# Reading an interface: a minibinder against an aminotransferase

Target sequence: MPLNPRHGGSVANKEQLERGLRVAVSETVRIPPKSVDPNIKNYHWLDLVKGLFDAYDSDAETALIMDIHGNIAEGPGFNVFTVKDGKLKTPAFGVLSGITRQTVFDLCKETGLSVSAADLSRDELMQADEVFITSTAGGIMPVTQVDGRNIGDGKVGSLTRRLTDLYWQKHTDPAWSTAIAYP

Starting binder sequence: SDDWIREMFRMLEEVIEAFERGDEDSEELLERLIQYFRESRDQFHNKQIFDQVMELLEKMREEFRN

Folding the sequences together gives this model.
């Protein structure tokens, strides 16, 4: 039985990163950020727990939850990005702005890629060319299936691969294990 | 049996409602949920979902201690 380490959490393995992650979208609604800082953690975690548990009987590796307006918000410990027609988008409303999320913005600025923080509907997520999630533990992790349906052609996208390479070049991942051999 | 899934959903909803109301027994209900979830570990076929739920529940418990 593998241990369940508190600090490491689940990190996508090589097979998952090559295939791309499977994500479920829960209808669970984020606790609204009334005029209160959305970084107040206690009630955030209950909505994320419910979102994950909604996916208990699926092959999804994690889950996204919705905001009060029915748009995509975030998942447990990660933010989500879409790529559509070469433009990146990530939800702005009621999300925790993670460090890795900010790094993607910085990389886009350095390389001339378009990125914005704006509302992301479920339909926009499903129609994206590429999807990836960002976390401190996992960096940039591709998503190729949402609610059992392929994103794009169901393969890890080229812009996602490019950003992943740039991310690890900038952050000097331990050991050479992050040198990705592209076909 | 599949009754354990229904009980988990019931317990989770109970914890959520207690937190939304600010009930004084919220921490006790969270502890019961965590224990029931741990006892059900071997019945989960989606271990990645289980591990993430446990991680969040443990973090919530740590927040109560602060």
């Amino acid at each position: 039985m593998p241990l369940n380490p508190r600090h490491g959490g689940s990190v996508a393995n090589k097979e998952q990163l090559e295939r791309g992650l499977r994500v479920a979208v829960s209808e669970t609604v984020r606790i609204p950020p009334k005029s209160v800082d959305p970084n107040i953690k206690n009630y955030h975690w209950l909505d994320l727990v419910k979102g994950l548990f909604d996916a208990y009987d699926s092959d999804a590796e994690t889950a996204l939850i919705m905001d009060i307006h029915g748009n995509i918000a975030e998942g447990p410990g990660f933010n989500v990005f879409t790529v559509k027609d070469g433009k990146l988008k990530t939800p702005a409303f009621g999300v925790l702005s993670g460090i890795t999320r900010q790094t993607v913005f910085d990389l886009c600025k350095e390389t001339g890629l378009s990125v914005s923080a704006a509302d992301l509907s479920r339909d926009e997520l499903m129609q994206a060319d590429e999807v990836f999630i960002t976390s401190t533990a996992g960096g940039i992790m591709p998503v190729t299936q949402v609610d059992g349906r392929n994103i794009g052609d169901g393969k890890v996208g080229s812009l996602t691969r490019r950003l992943t390479d740039l991310y690890w070049q900038k952050h000097t991942d331990p050991a050479w294990s992050t040198a990705i051999a592209y076909p | 049996s599949d009754d354990w899934i229904r009980e988990m959903f019931r317990m989770l909803e109970e914890v959520i409602e207690a937190f939304e109301r600010g009930d004084e027994d919220s921490e006790e209900l969270l502890e019961r949920l965590i224990q029931y979830f741990r006892e059900s570990r071997d019945q989960f076929h989606n271990k990645q979902i289980f591990d993430q739920v446990m991680e969040l529940l443990e973090k919530m418990r740590e927040e109560f201690r602060n």

The target is a probable branched-chain-amino-acid aminotransferase from Pseudomonadota, possibly just one domain of it. The site centres on a target helix that presents Trp45, Leu46, Val49, Leu52 and Phe53, followed by a largely polar loop from Tyr56 to Glu61. The 66-residue binder has three helices and meets this surface mainly with the first, the third and the loop before the third.

All structures and outcomes here are computer predictions, with nothing measured. Each variant is compared with the parent, the best design so far, and a higher rank means better predicted binding. Mutations are always in the binder.

## 1. Phe37 to Ile

Phe37, in the second helix, rests against target Phe53. The variant ranks level with the parent, which is kept.

Isoleucine only grazes target Phe53, and binder Phe19 and Asn46 each give up a contact. The aromatic pairing seems dispensable, perhaps because other binder residues also cover that ring.

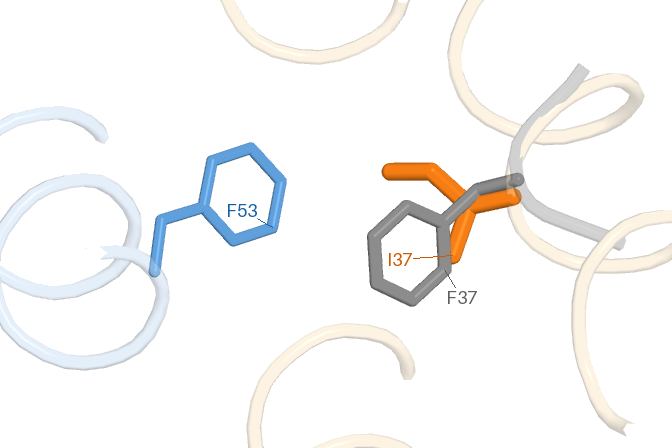
Phe37 to Ile beside target Phe53, with the old side chain in gray, the new one in orange and the target in blue. The close-ups each come from a single predicted structure, whose polar contacts are dashed; a bond that most other predictions lack is treated as absent in the text.

## 2. Phe9 to Ile

Phe9 meets the same target Phe53 from the first helix. This time the substitution ranks lower and is dropped.

Ile9 hardly reaches the ring, and binder Phe44 loses it too, although Val53 gains contact. A large, flat side chain probably covers the ring from here better than a shorter, branched one.

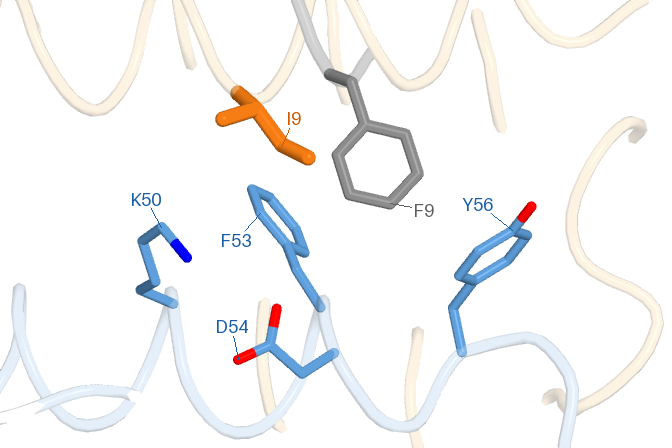
Phe9 to Ile with target Lys50, Phe53, Asp54 and Tyr56.

## 3. Glu63 to Phe

Glu63, late in the third helix, brushes target Asn42 and Trp45. The rank is essentially unchanged, so the parent stays.

Phe63 lies against target Asn42. A ring on a polar residue at the rim probably buries too little greasy surface to help.

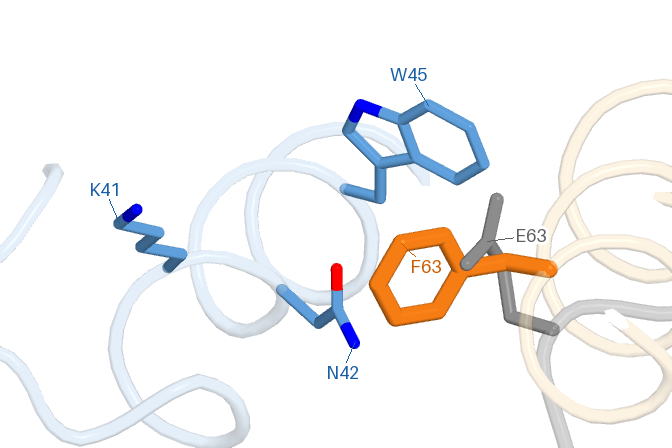
Glu63 to Phe with target Lys41, Asn42 and Trp45.

## 4. Glu58 to Pro

Glu58 sits within the third helix and has no lasting target contact. The variant ranks lower and is set aside.

Proline makes no steady contact either, but the binder shifts. It gains contacts with target Tyr56 and loses others with Ser58, Glu61 and Pro76. Proline cannot donate a helical backbone hydrogen bond, so it probably distorts a helix that positions many interface residues.

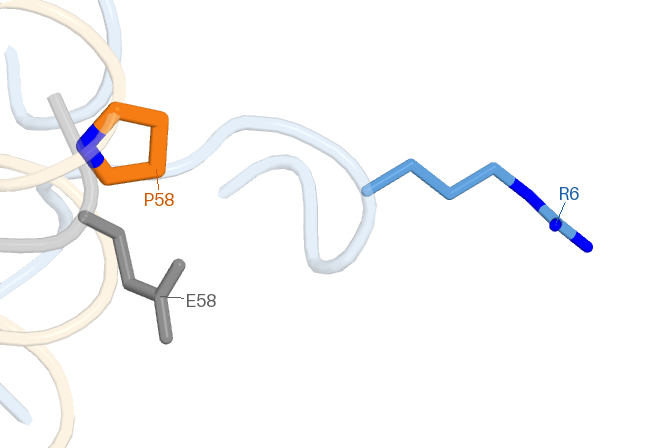
Glu58 to Pro near target Arg6.

## 5. Val53 to Trp

Val53, in the third helix, touches target Leu52. With tryptophan the design ranks lower, and the parent is retained.

Trp53 spreads over target Val49, Leu52, Phe53 and Tyr56 and hydrogen-bonds to the Val49 backbone. However, binder Asn46 loses its hydrogen bonds to the backbone of target Ser58 and Ala60, and binder Phe44 leaves target Phe53. The bulky ring apparently makes its contacts at its neighbours' expense.

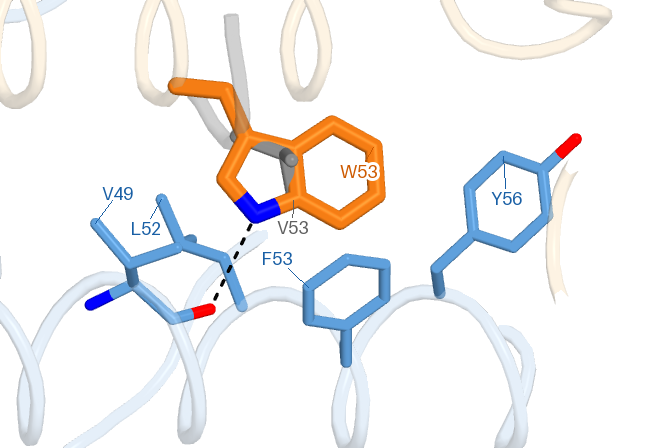
Val53 to Trp with target Val49, Leu52, Phe53 and Tyr56.

## 6. Val53 to Ile

The same valine, against target Leu52, now grows by a single carbon. This variant ranks higher and becomes the parent.

Ile53 keeps target Leu52 and adds Phe53, with no losses elsewhere. The space seems to suit a compact side chain that reaches both without crowding.

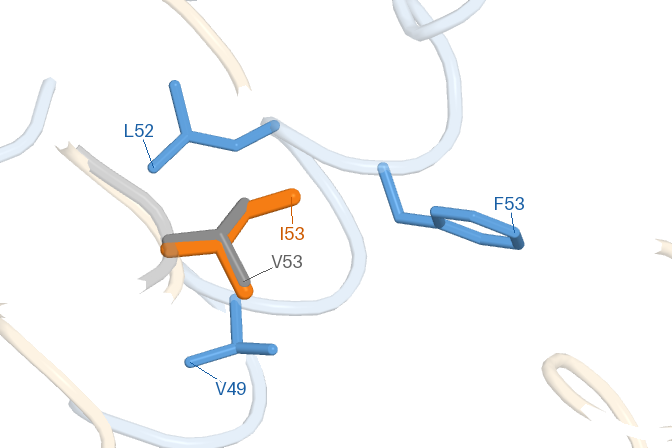
Val53 to Ile with target Val49, Leu52 and Phe53.

## 7. Met8 to Glu, Phe9 to Val, Ile16 to Val and Glu55 to Leu

Met8 and Phe9 contact target Phe53, Ile16 contacts target Leu46 and Lys50, and Glu55 hydrogen-bonds to the backbone of target Gly9. The combination ranks lower and is discarded.

Glu8 and Val9 still touch target Phe53, and Val9 also meets Lys50. Val16 keeps only target Leu46, which binder Val15 and Phe19 lose. Leu55 trades the hydrogen bond for target Leu3 and Pro5, while binder Asp2 comes near the like-charged target Asp57. Thinner hydrophobic packing along the first helix may contribute, but no single mutation can be blamed.

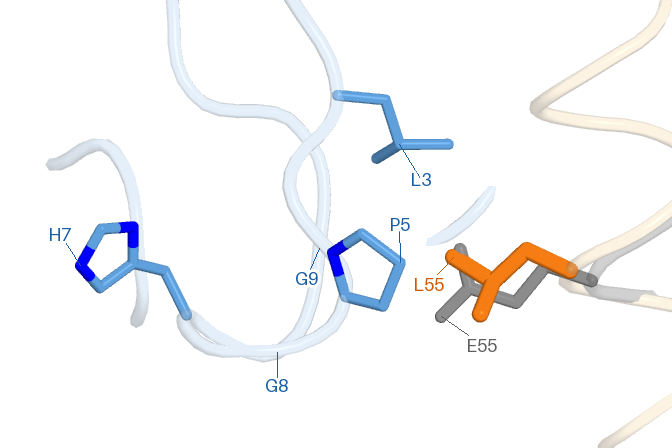
Glu55 to Leu with target Leu3, Pro5, His7, Gly8 and Gly9.

## 8. Gln52 to Val

Gln52, in the third helix, lies on target Leu52 and hydrogen-bonds to target Thr62 and the Glu61 backbone. Valine ranks lower, so glutamine stays.

Val52 touches target Leu52 and Pro76, but its side chain cannot hydrogen-bond. The added packing probably fails to repay the lost polar contacts.

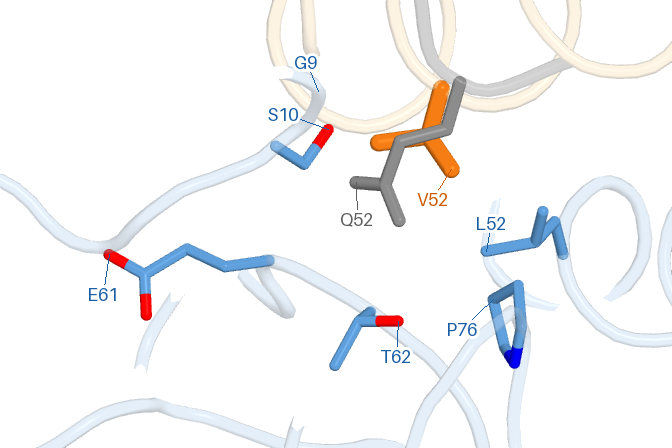
Gln52 to Val with target Leu52, Glu61, Thr62 and Pro76.

## 9. Met60 to Gly

Met60, in the third helix, leans on target Trp45 and Leu46. Removing its side chain gives a variant that ranks higher and takes over as parent.

Gly60 scarcely touches target Trp45, but binder Leu30 and Leu57 now reach it, and Ile49 gains target Ala55. Binder Val15 and Lys59 lose contacts. Glycine usually destabilizes helices, yet here the vacated space may let the surfaces settle together better.

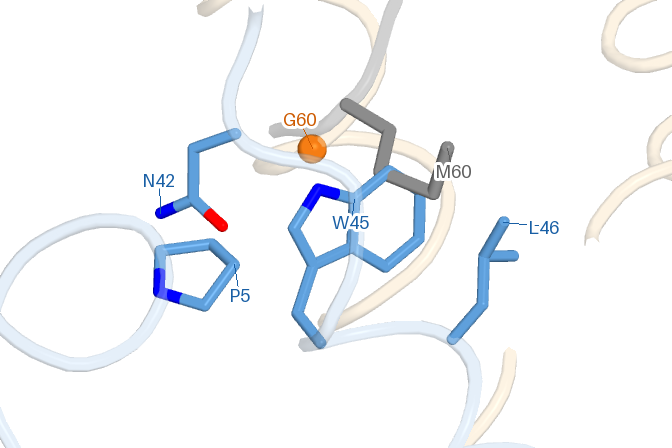
Met60 to Gly with target Pro5, Asn42, Trp45 and Leu46.

## 10. Glu55 to Thr

In this parent, Glu55 of the third helix has no persistent target contact. The variant ranks about the same and is not adopted.

Thr55 touches target Gly8, and binder His45 settles against target Asp57. These peripheral contacts appear to add little.

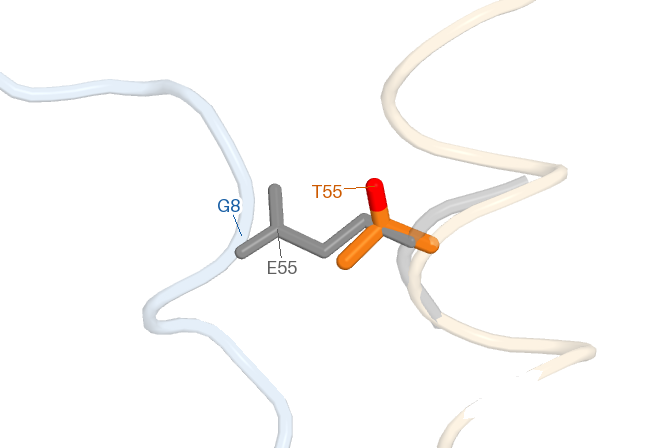
Glu55 to Thr beside target Gly8.

## 11. Met8 to Leu, Phe37 to Ala, Ile49 to Arg and Phe64 to Arg

Met8 contacts target Phe53, Phe37 contacts target Val49 and Phe53, and Ile49 sits among target Leu52, Ala55 and Thr62. Phe64 lies on target Lys41, with a backbone hydrogen bond to it. The variant ranks far lower, and the parent stands.

The binder shifts. Leu8 keeps its partner, Ala37 loses steady contact, and Arg64 only skims target Lys41 and Tyr43. Arg49 retains target Leu52 and Ala55 and hydrogen-bonds to the Ala55 and Ala60 backbone. Lost packing and the burial of charge are plausible costs, though their shares cannot be separated.

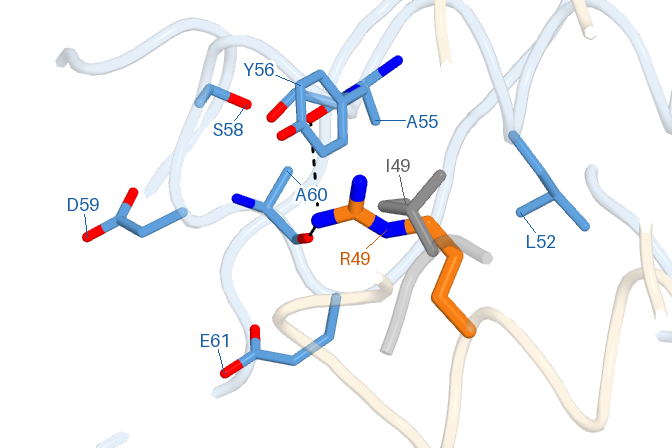
Ile49 to Arg with target Leu52, Ala55, Tyr56 and Ala60.

## 12. Met8 to Leu, His45 to Arg, Ile53 to Thr and Phe64 to Leu

Met8 contacts target Phe53, and loop residue His45 lightly touches target Tyr56 and Asp57. Ile53 spans target Leu52 and Phe53, while Phe64 holds target Lys41. This set ranks higher, and the new parent carries all four mutations.

Leu8, Thr53 and Leu64 preserve their predecessors' contacts. Arg45 forms salt bridges with target Asp57 and Asp59 and hydrogen-bonds to the Asp57 backbone. Elsewhere, binder Leu12 and Leu56 gain packing while Trp4, Ile5 and Phe19 lose some. A positive charge facing an acidic loop is an attractive explanation, but Arg45 is never tested alone.

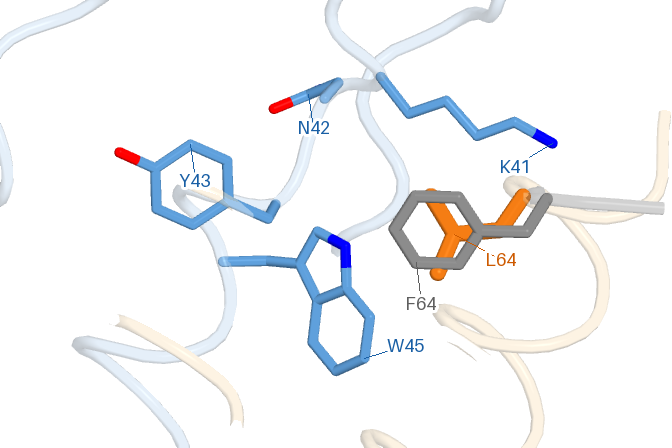
Phe64 to Leu with target Lys41, Asn42, Tyr43 and Trp45.

## 13. Ile49 to Lys, Lys59 to Arg, Arg61 to Leu and Leu64 to Tyr

Ile49 nestles among target Leu52, Ala55, Ala60 and Thr62. Lys59 has no steady partner, Arg61 grazes target Trp45, and Leu64 holds target Lys41. The result ranks lower and is not kept.

Lys49 still packs here and hydrogen-bonds to the backbone of target Ala55, Ser58 and Ala60. Arg59 and Leu61 make no lasting contact, and Tyr64 behaves like leucine. First-helix packing rearranges, and binder Glu27 loses its salt bridge to target Lys41. Charge in a largely nonpolar niche at position 49 is again a suspect, though unproven.

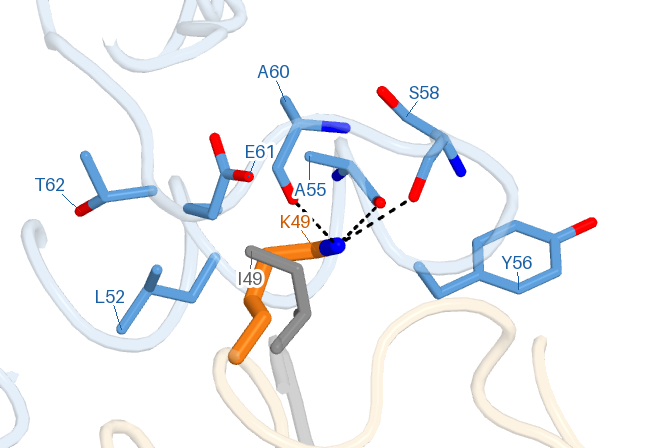
Ile49 to Lys with target Leu52, Ala55, Ser58, Ala60 and Glu61.

## 14. Leu12 to Ala, Ile16 to Val, Ile49 to Thr and Glu63 to Arg

Leu12 contacts target Leu46, Val49, Lys50 and Phe53, and Ile16 contacts target Ile31 and Leu46. Ile49 occupies its niche beside target Leu52, while Glu63 has no steady partner. The variant ranks far lower and is abandoned.

The prediction gives no reliable placement of the binder, so new contacts cannot be read. Shrinking several hydrophobic side chains at once may leave too little to seat it.

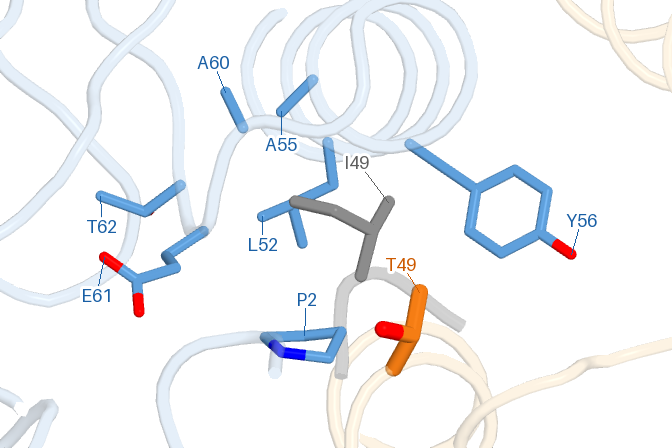
Ile49 to Thr with target Leu52, Ala55, Ala60 and Thr62.

## 15. Glu27 to Asp

Glu27, in the second helix, forms a salt bridge with target Lys41. The rank holds roughly steady, and the parent remains.

Asp27 keeps the bridge, and binder Phe19 gains target Lys41. Binder Arg45 and Leu64 lose some polar contacts, with no evident penalty. Either acid seems to serve.

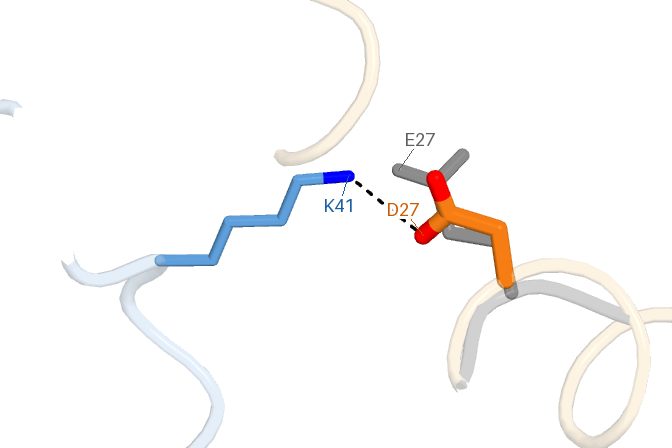
Glu27 to Asp beside target Lys41.

## What this target wants

The best design is variant 12, which ranks far higher than the start and has a confidently predicted interface. Its accumulated mutations are Met8 to Leu, His45 to Arg, Val53 to Thr (by way of Ile), Met60 to Gly and Phe64 to Leu.

Final binder sequence: SDDWIRELFRMLEEVIEAFERGDEDSEELLERLIQYFRESRDQFRNKQIFDQTMELLEKGREELRN

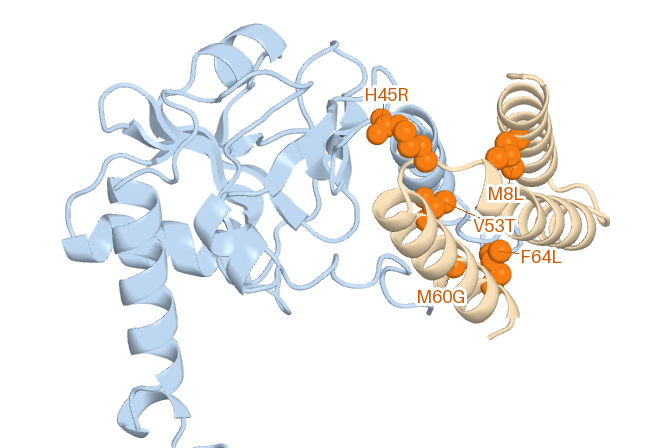
The final complex, with the target in pale blue, the binder in pale orange and side chains that differ from the start as orange spheres.

The predictions favor hydrophobic cover for the target helix from Trp45 to Phe53, supplied by binder Leu8, Phe9, Leu12, Ile16, Leu30, Ile49, Leu56 and Leu57. Position 9 prefers phenylalanine to isoleucine, whereas position 37 accepts either. Position 53 suits a compact, branched residue, and position 60 does better with glycine than methionine.

Around this core they favor matched polar groups. Gln52 hydrogen-bonds to target Glu61 and Thr62, Asn46 reaches the target loop's backbone, and an acid at position 27 meets target Lys41. Arg45 pairs with target Asp57 and Asp59, although its benefit is inferred from a combined change.

They disfavor proline within the third helix, tryptophan at position 53 and valine in place of Gln52. On weaker evidence, from combined mutations only, they also discourage charged or polar residues at position 49 and smaller ones at positions 12 and 16.